# Nanobody replacements against a T9SS type A sorting domain

A lysine on a β-strand of the target meets all three CDRs of the starting nanobody, offering a charged tip, a long aliphatic stem and a backbone open to hydrogen bonding. The target is a T9SS type A sorting domain-containing protein from a candidate division WOR-3 bacterium, possibly a single domain of it.

Target sequence: MPPEIYPNPAKTYCAIRLLPTADRQSALGGLKIFNVSGKLIKEVALTGTDREIKISLKGINPGIYFLRLGTETKKFLVVKKGSHPI

Starting nanobody: QVQLQESGGGVVGPGGSLRLACAFSGRTSSITIMAWFRQTPGEERDFVAAIELGNGVTSYGDFVEGRFTITRDNAKNTVNLQMNFLKPEDTADYYCAAVVQVGPNDDDLYWGQGTQVTVSS

This is the structural model for those sequences.
Amino acid sequence: MPPEIYPNPAKTYCAIRLLPTADRQSALGGLKIFNVSGKLIKEVALTGTDREIKISLKGINPGIYFLRLGTETKKFLVVKKGSHPI
Amino acid sequence: QVQLQESGGGVVGPGGSLRLACAFSGRTSSITIMAWFRQTPGEERDFVAAIELGNGVTSYGDFVEGRFTITRDNAKNTVNLQMNFLKPEDTADYYCAAVVQVGPNDDDLYWGQGTQVTVSS
Repeated sequence: MPPEIYPNPAKTYCAIRLLPTADRQSALGGLKIFNVSGKLIKEVALTGTDREIKISLKGINPGIYFLRLGTETKKFLVVKKGSHPI
Repeated sequence: QVQLQESGGGVVGPGGSLRLACAFSGRTSSITIMAWFRQTPGEERDFVAAIELGNGVTSYGDFVEGRFTITRDNAKNTVNLQMNFLKPEDTADYYCAAVVQVGPNDDDLYWGQGTQVTVSS
């Protein structure tokens, strides 16, 4: 299964459920989060036994972010408390 | 293969309002998020607002402070940014952006041409 980022939208953290060991090659470079300009915002080293990784978003502004795992890129939205349209 | 066209920019006095629109066309079924960014000369683009098309969830930059509202027109391929209580600090080029799913685990970002908003006394 492709990895999914949750919660979506994310507030203070995001999490990603890792696939079985058959996908370990795509995890070799760790997990990276980029902004829309391509700047590295956060990087998390992975272990071979991780099934779910929680990533703190403390200090990260609301916006669109891209999570990169190996060659795969998934977008997710960061929101702040109280950002709700009527 | 996604085209974005902004409109609605202009000149307004402080405290005024403008409504920006972004028409999107082409392979629109692959678009997952529509967004607005703004840029002043010599600065990086700042996040203004986004809406996820599948669930309607919105996000706003901190400087918005409740003054702007992003909406999608379901009958048209457009998203709008209602901008109220404009300040001189809101003066910028405003860009529409689209996040496009180009593969099962692969997304890309497309930009429009921009529309100028000028807030002056």

All structures and binding outcomes here come from computation, not measurement. Numbering runs sequentially along each chain and follows no antibody scheme.

The lysine is target K75. At the start, binder I33 and V99 lie against both it and target I64, binder T32 touches it, and binder E52 pairs with its charge. In CDR3, N105 and D107 make main-chain hydrogen bonds with target T73. The framework also takes part: F37 and W111 join L109 of CDR3 around target V36, while F47 covers target P62 and G63.

## V99T + N105M

Together, the CDR3 replacements V99T + N105M are predicted to improve binding over the starting design. T99 keeps valine's contacts with target I64 and K75. M105 gives up a hydrogen bond to target E72 and contact with K74, but reaches P2 and P3, whose rings suit a flexible nonpolar side chain. Binder D107 also gains a salt bridge to target K74. Neither replacement can be credited alone, and both pass into the current lead.

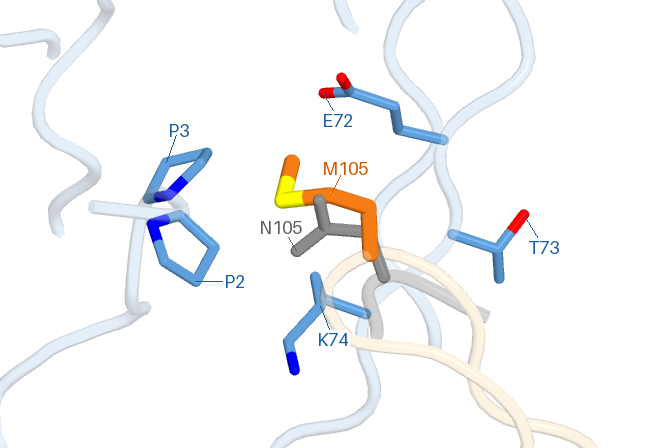
N105M, with the old side chain in gray, the new one in orange and target P2, P3, E72, T73 and K74 in blue. These views use one predicted model apiece and draw its polar contacts as dashes; some don't hold up in repeat predictions, and the text doesn't count them.

## E52L

E52L, in CDR2, scores below the current lead. Leucine touches target P9 but cannot make glutamate's hydrogen bond to target N8. Binder T32 also leaves target K75, and binder D107 loses its main-chain bond with target T73. The new nonpolar contact apparently does not repay these losses.

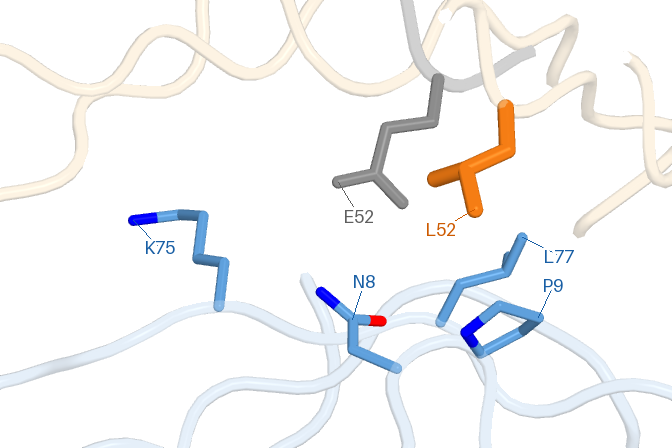
E52L beside target N8, P9, K75 and L77.

## M105D + L109I

Predicted affinity is far lower with M105D + L109I in CDR3. In the current lead, M105 rests against target P2, P3 and E72, and L109 against target V36 and F66. The variant cannot be placed reliably. Aspartate may repel E72, and β-branched isoleucine may fit poorly, but their effects cannot be separated.

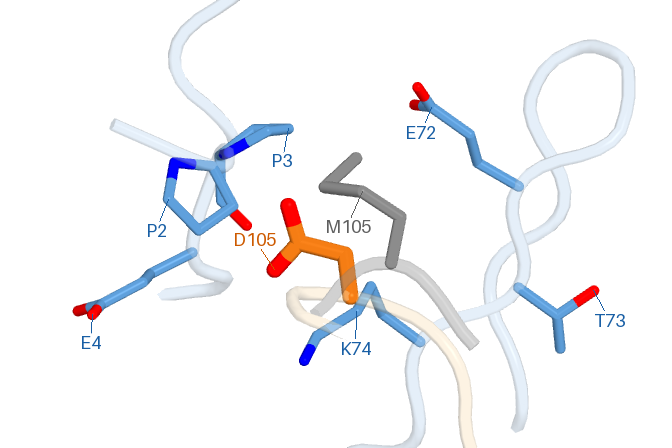
M105D overlaid on the earlier pose, near target P2, P3, E4 and E72.

## T99L

The CDR3 replacement T99L is inferior by the score. Threonine sits against target I64 and K75, whereas the leucine variant's binding geometry is uncertain. Since valine and threonine both fit here, the space may favor a small, β-branched side chain.

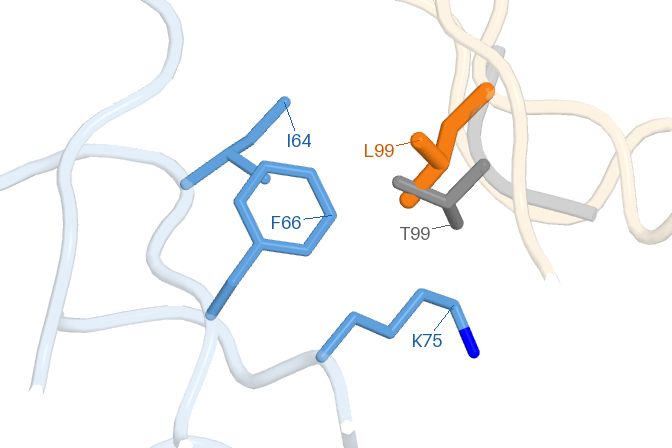
T99L with target I64, F66 and K75.

## L109W

L109W, late in CDR3, is predicted to impair binding severely. Leucine contacts target V36 and F66, and with tryptophan no dependable complex emerges. The patch is hydrophobic, but a rigid indole is probably too bulky for it.

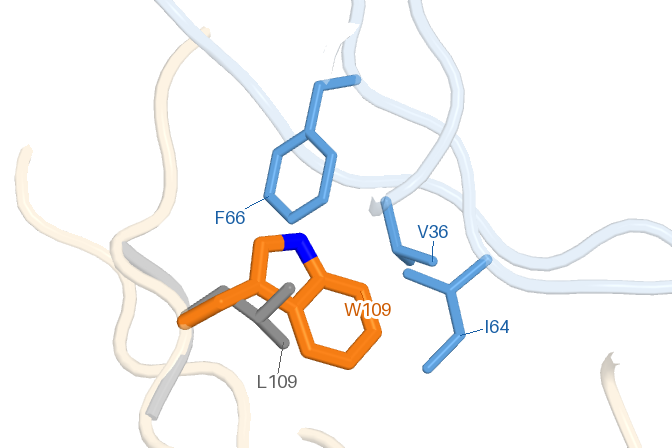
L109W superimposed on the earlier pose, with target V36, I64 and F66.

## D107N

With D107N in CDR3, the variant scores far below the current lead. Aspartate forms a salt bridge with target K74 and hydrogen bonds to the backbone of target T73 and K75. The variant has no trustworthy placement. Asparagine is nearly the same size but neutral, which suggests that negative charge matters beside these lysines.

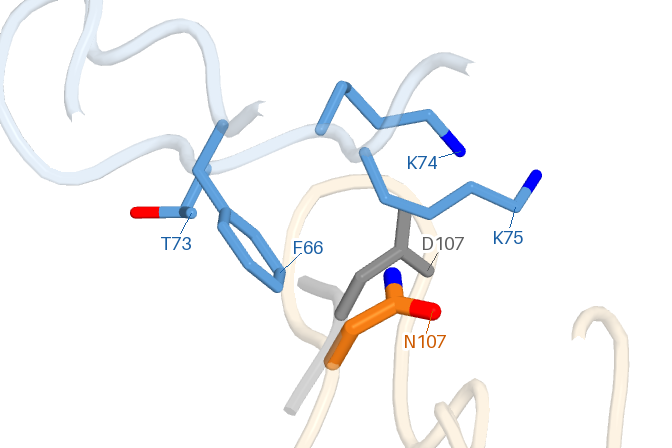
D107N set onto the earlier pose, among target F66, T73, K74 and K75.

## G56F

G56F in CDR2 leaves predicted affinity about the same. Glycine only grazes target I86, and phenylalanine finds no lasting partner. The added ring seems to have nothing to bury itself against, and it is not kept.

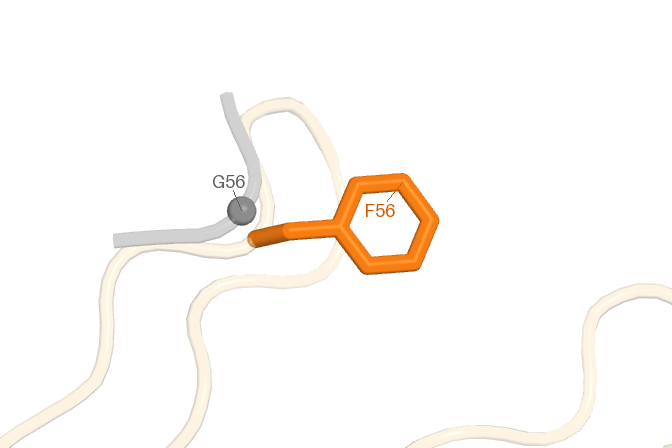
G56F, with no target residue near enough to draw.

## S59M

A large drop in predicted affinity follows S59M in CDR2. Serine lies against target L77 and V79 and hydrogen bonds to the backbone of V78. Methionine is longer and lacks the hydroxyl, so it plausibly crowds this strand and forfeits the bond, though the variant's structure is too uncertain to confirm this.

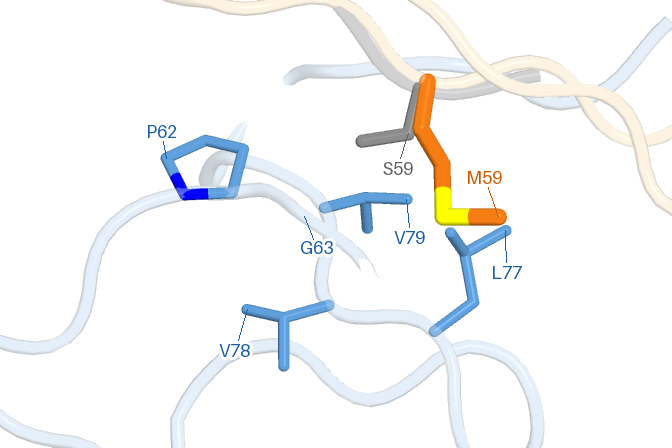
S59M overlaid on the earlier pose, with target P62, G63, L77, V78 and V79.

## L109P

L109P is far inferior by the score. Leucine's contacts with target V36 and F66 give way to a complex that cannot be modelled with confidence. Proline has less reach and no backbone NH, so it may both uncover the patch and distort CDR3.

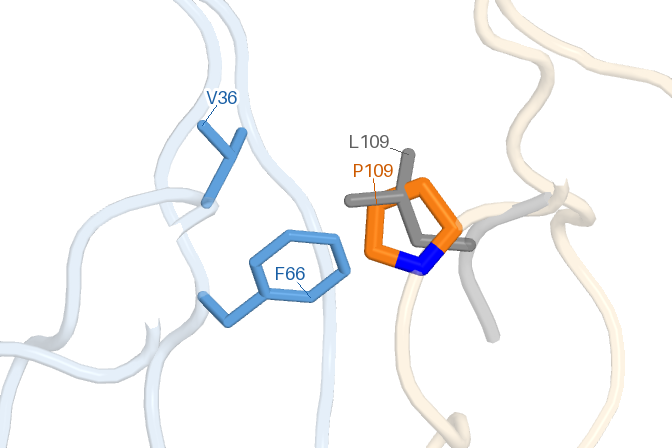
L109P placed on the earlier pose, next to target V36 and F66.

## N55V

The CDR2 replacement N55V is predicted to impair binding. Asparagine only brushes target N8, and valine makes no consistent contact. The hydrogen bond from binder E52 to N8 also disappears, so N55 may act indirectly by supporting the shape of the loop.

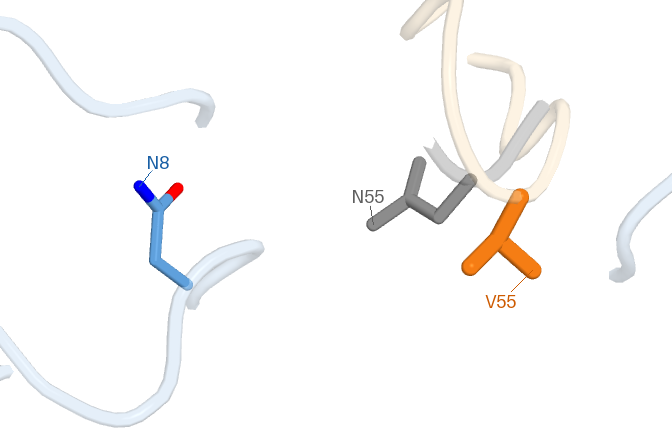
N55V near target N8.

## I31K

Predicted affinity is much higher with I31K in CDR1. Isoleucine has no stable contact, whereas K31 hydrogen bonds through its backbone to target K75. Binder D107 gains contact with target F66 but loses its salt bridge to K74, and binder T32 leaves target K75. Because the new bond uses the main chain, lysine probably helps by letting CDR1 settle differently. This variant becomes the current lead.

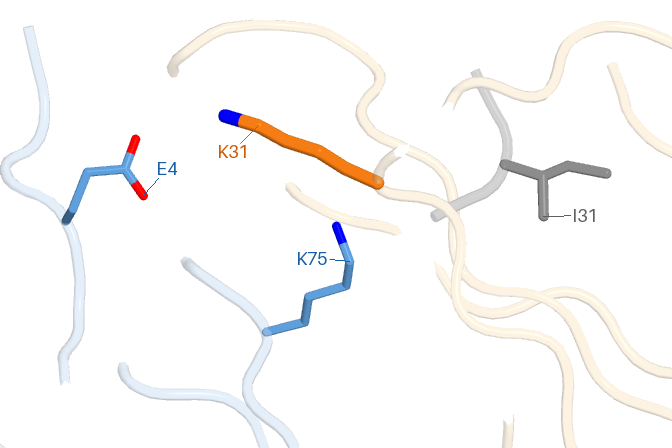
I31K with target E4 and K75, the old binder superimposed on the new pose.

## L109M

L109M scores above the current lead and is carried forward. Methionine retains leucine's contacts with target V36 and F66 and adds I64. An unbranched, flexible chain seems able to follow this hydrophobic surface in a way that tryptophan and proline cannot.

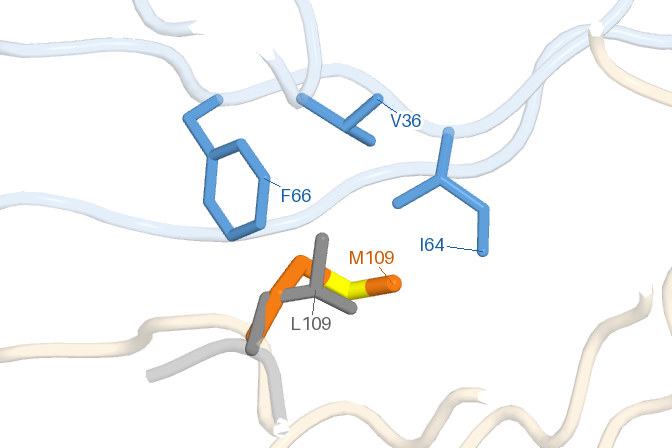
L109M against target V36, I64 and F66.

## D107E + D108W

The CDR3 pair D107E + D108W scores about level with the current lead. E107 preserves the bonds to the backbone of target T73 and K75 and adds a salt bridge to K75, but leaves F66. W108 lies against target G38 and F66, where aspartate only skimmed F66, and binder D106 gains a hydrogen bond to target T73. The contacts do not explain why these additions bring no net gain. Neither replacement is kept.

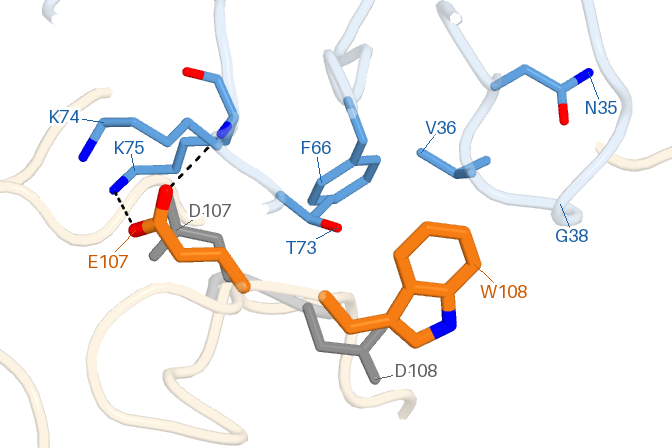
D107E + D108W with target residues including G38, F66, T73, K74 and K75.

## E52H

E52H lowers predicted affinity. In the current lead, E52 has only marginal contact with target N8, and histidine holds none. Binder A50 loses target I64 and binder D62 loses target P62, although binder D107 gains a salt bridge to target K75. As with leucine, the cost may come partly from shifts elsewhere in the interface.

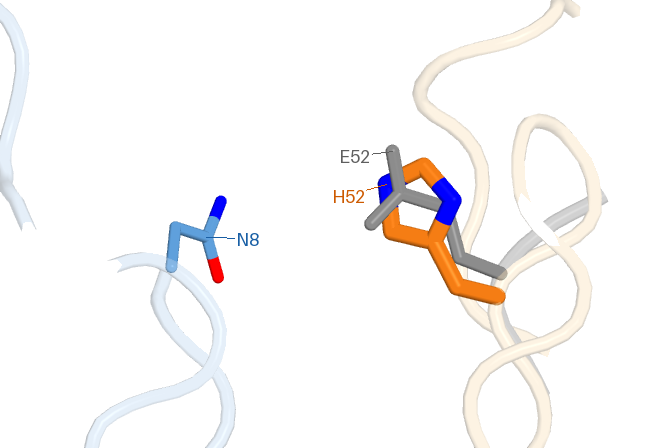
E52H alongside target N8.

## E52G + M105I

Combining E52G + M105I is predicted to impair binding greatly. G52 lacks even glutamate's faint contact with target N8. I105 keeps target E72 and the main-chain bond to T73 but no longer reaches P2. Binder M109 loses target I64, and binder D107 trades contact with target F66 for a salt bridge to K75. Reduced nonpolar contact is a likely cause, but either replacement could be responsible.

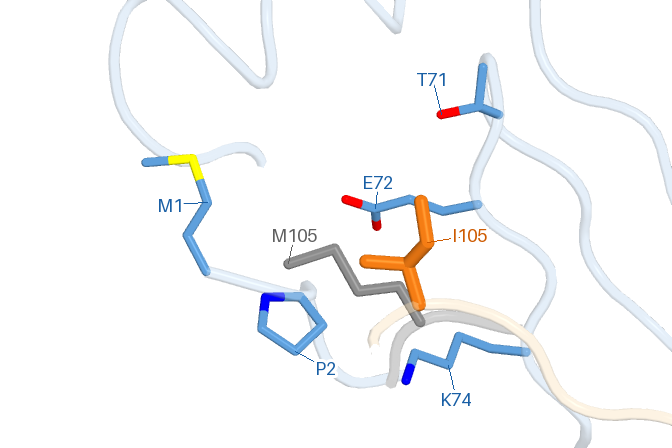
M105I with target M1, P2, T71, E72 and K74.

## K31L

K31L scores far below the current lead. K31 bonds through its backbone to target K75, while the leucine variant finds no reliable orientation. Leucine and isoleucine have the same backbone groups as lysine, yet both fare much worse, so a branched hydrophobic side chain may disfavor the loop shape that this bond needs.

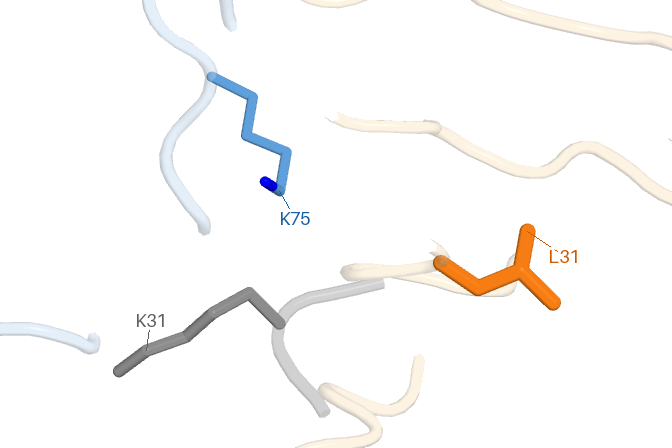
K31L overlaid on the earlier pose, beside target K75.

## I31K + V99T + N105M + L109M

The best design overall carries I31K + V99T + N105M + L109M. Its predicted affinity is far higher than that of the starting nanobody, and its interface is modelled with moderate confidence.

Final nanobody: QVQLQESGGGVVGPGGSLRLACAFSGRTSSKTIMAWFRQTPGEERDFVAAIELGNGVTSYGDFVEGRFTITRDNAKNTVNLQMNFLKPEDTADYYCAATVQVGPMDDDMYWGQGTQVTVSS

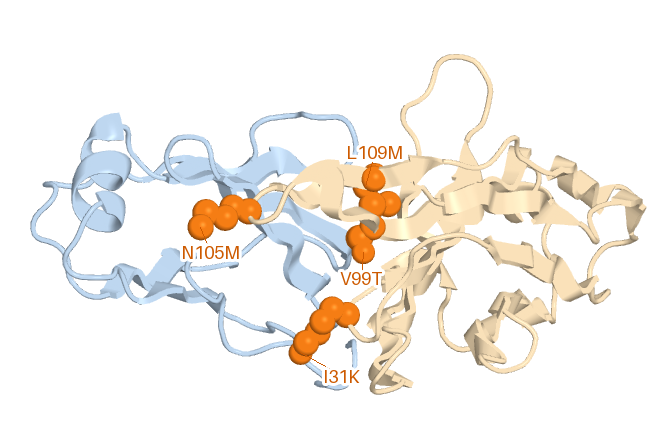
The whole final complex, with the target in pale blue, the binder in pale orange and the side chains that differ from the start as orange spheres.

## What the predictions favor

The predictions favor a binder that hydrogen bonds along target T73 to K75 and covers the hydrophobic patch of V36, I64 and F66. Binder positions 105 and 107 supply the main-chain pairing. An acid is preferred at 107, where glutamate is tolerated at least alongside W108. Methionine is the best residue tried at 109, working with framework F37 and W111 around target V36. Methionine also appears to suit 105, near target P2, although that position is never changed alone.

Small side chains are favored at binder 99, against target I64 and K75, and at binder 59, where serine bonds to the backbone of target V78. Lysine is preferred at binder 31, and the polar E52 and N55 are best retained despite their faint direct contacts.

The predictions argue against neutralizing binder 107, lengthening 59 or 99, putting tryptophan or proline at 109, and placing branched hydrophobic residues at 31, 52 or 55.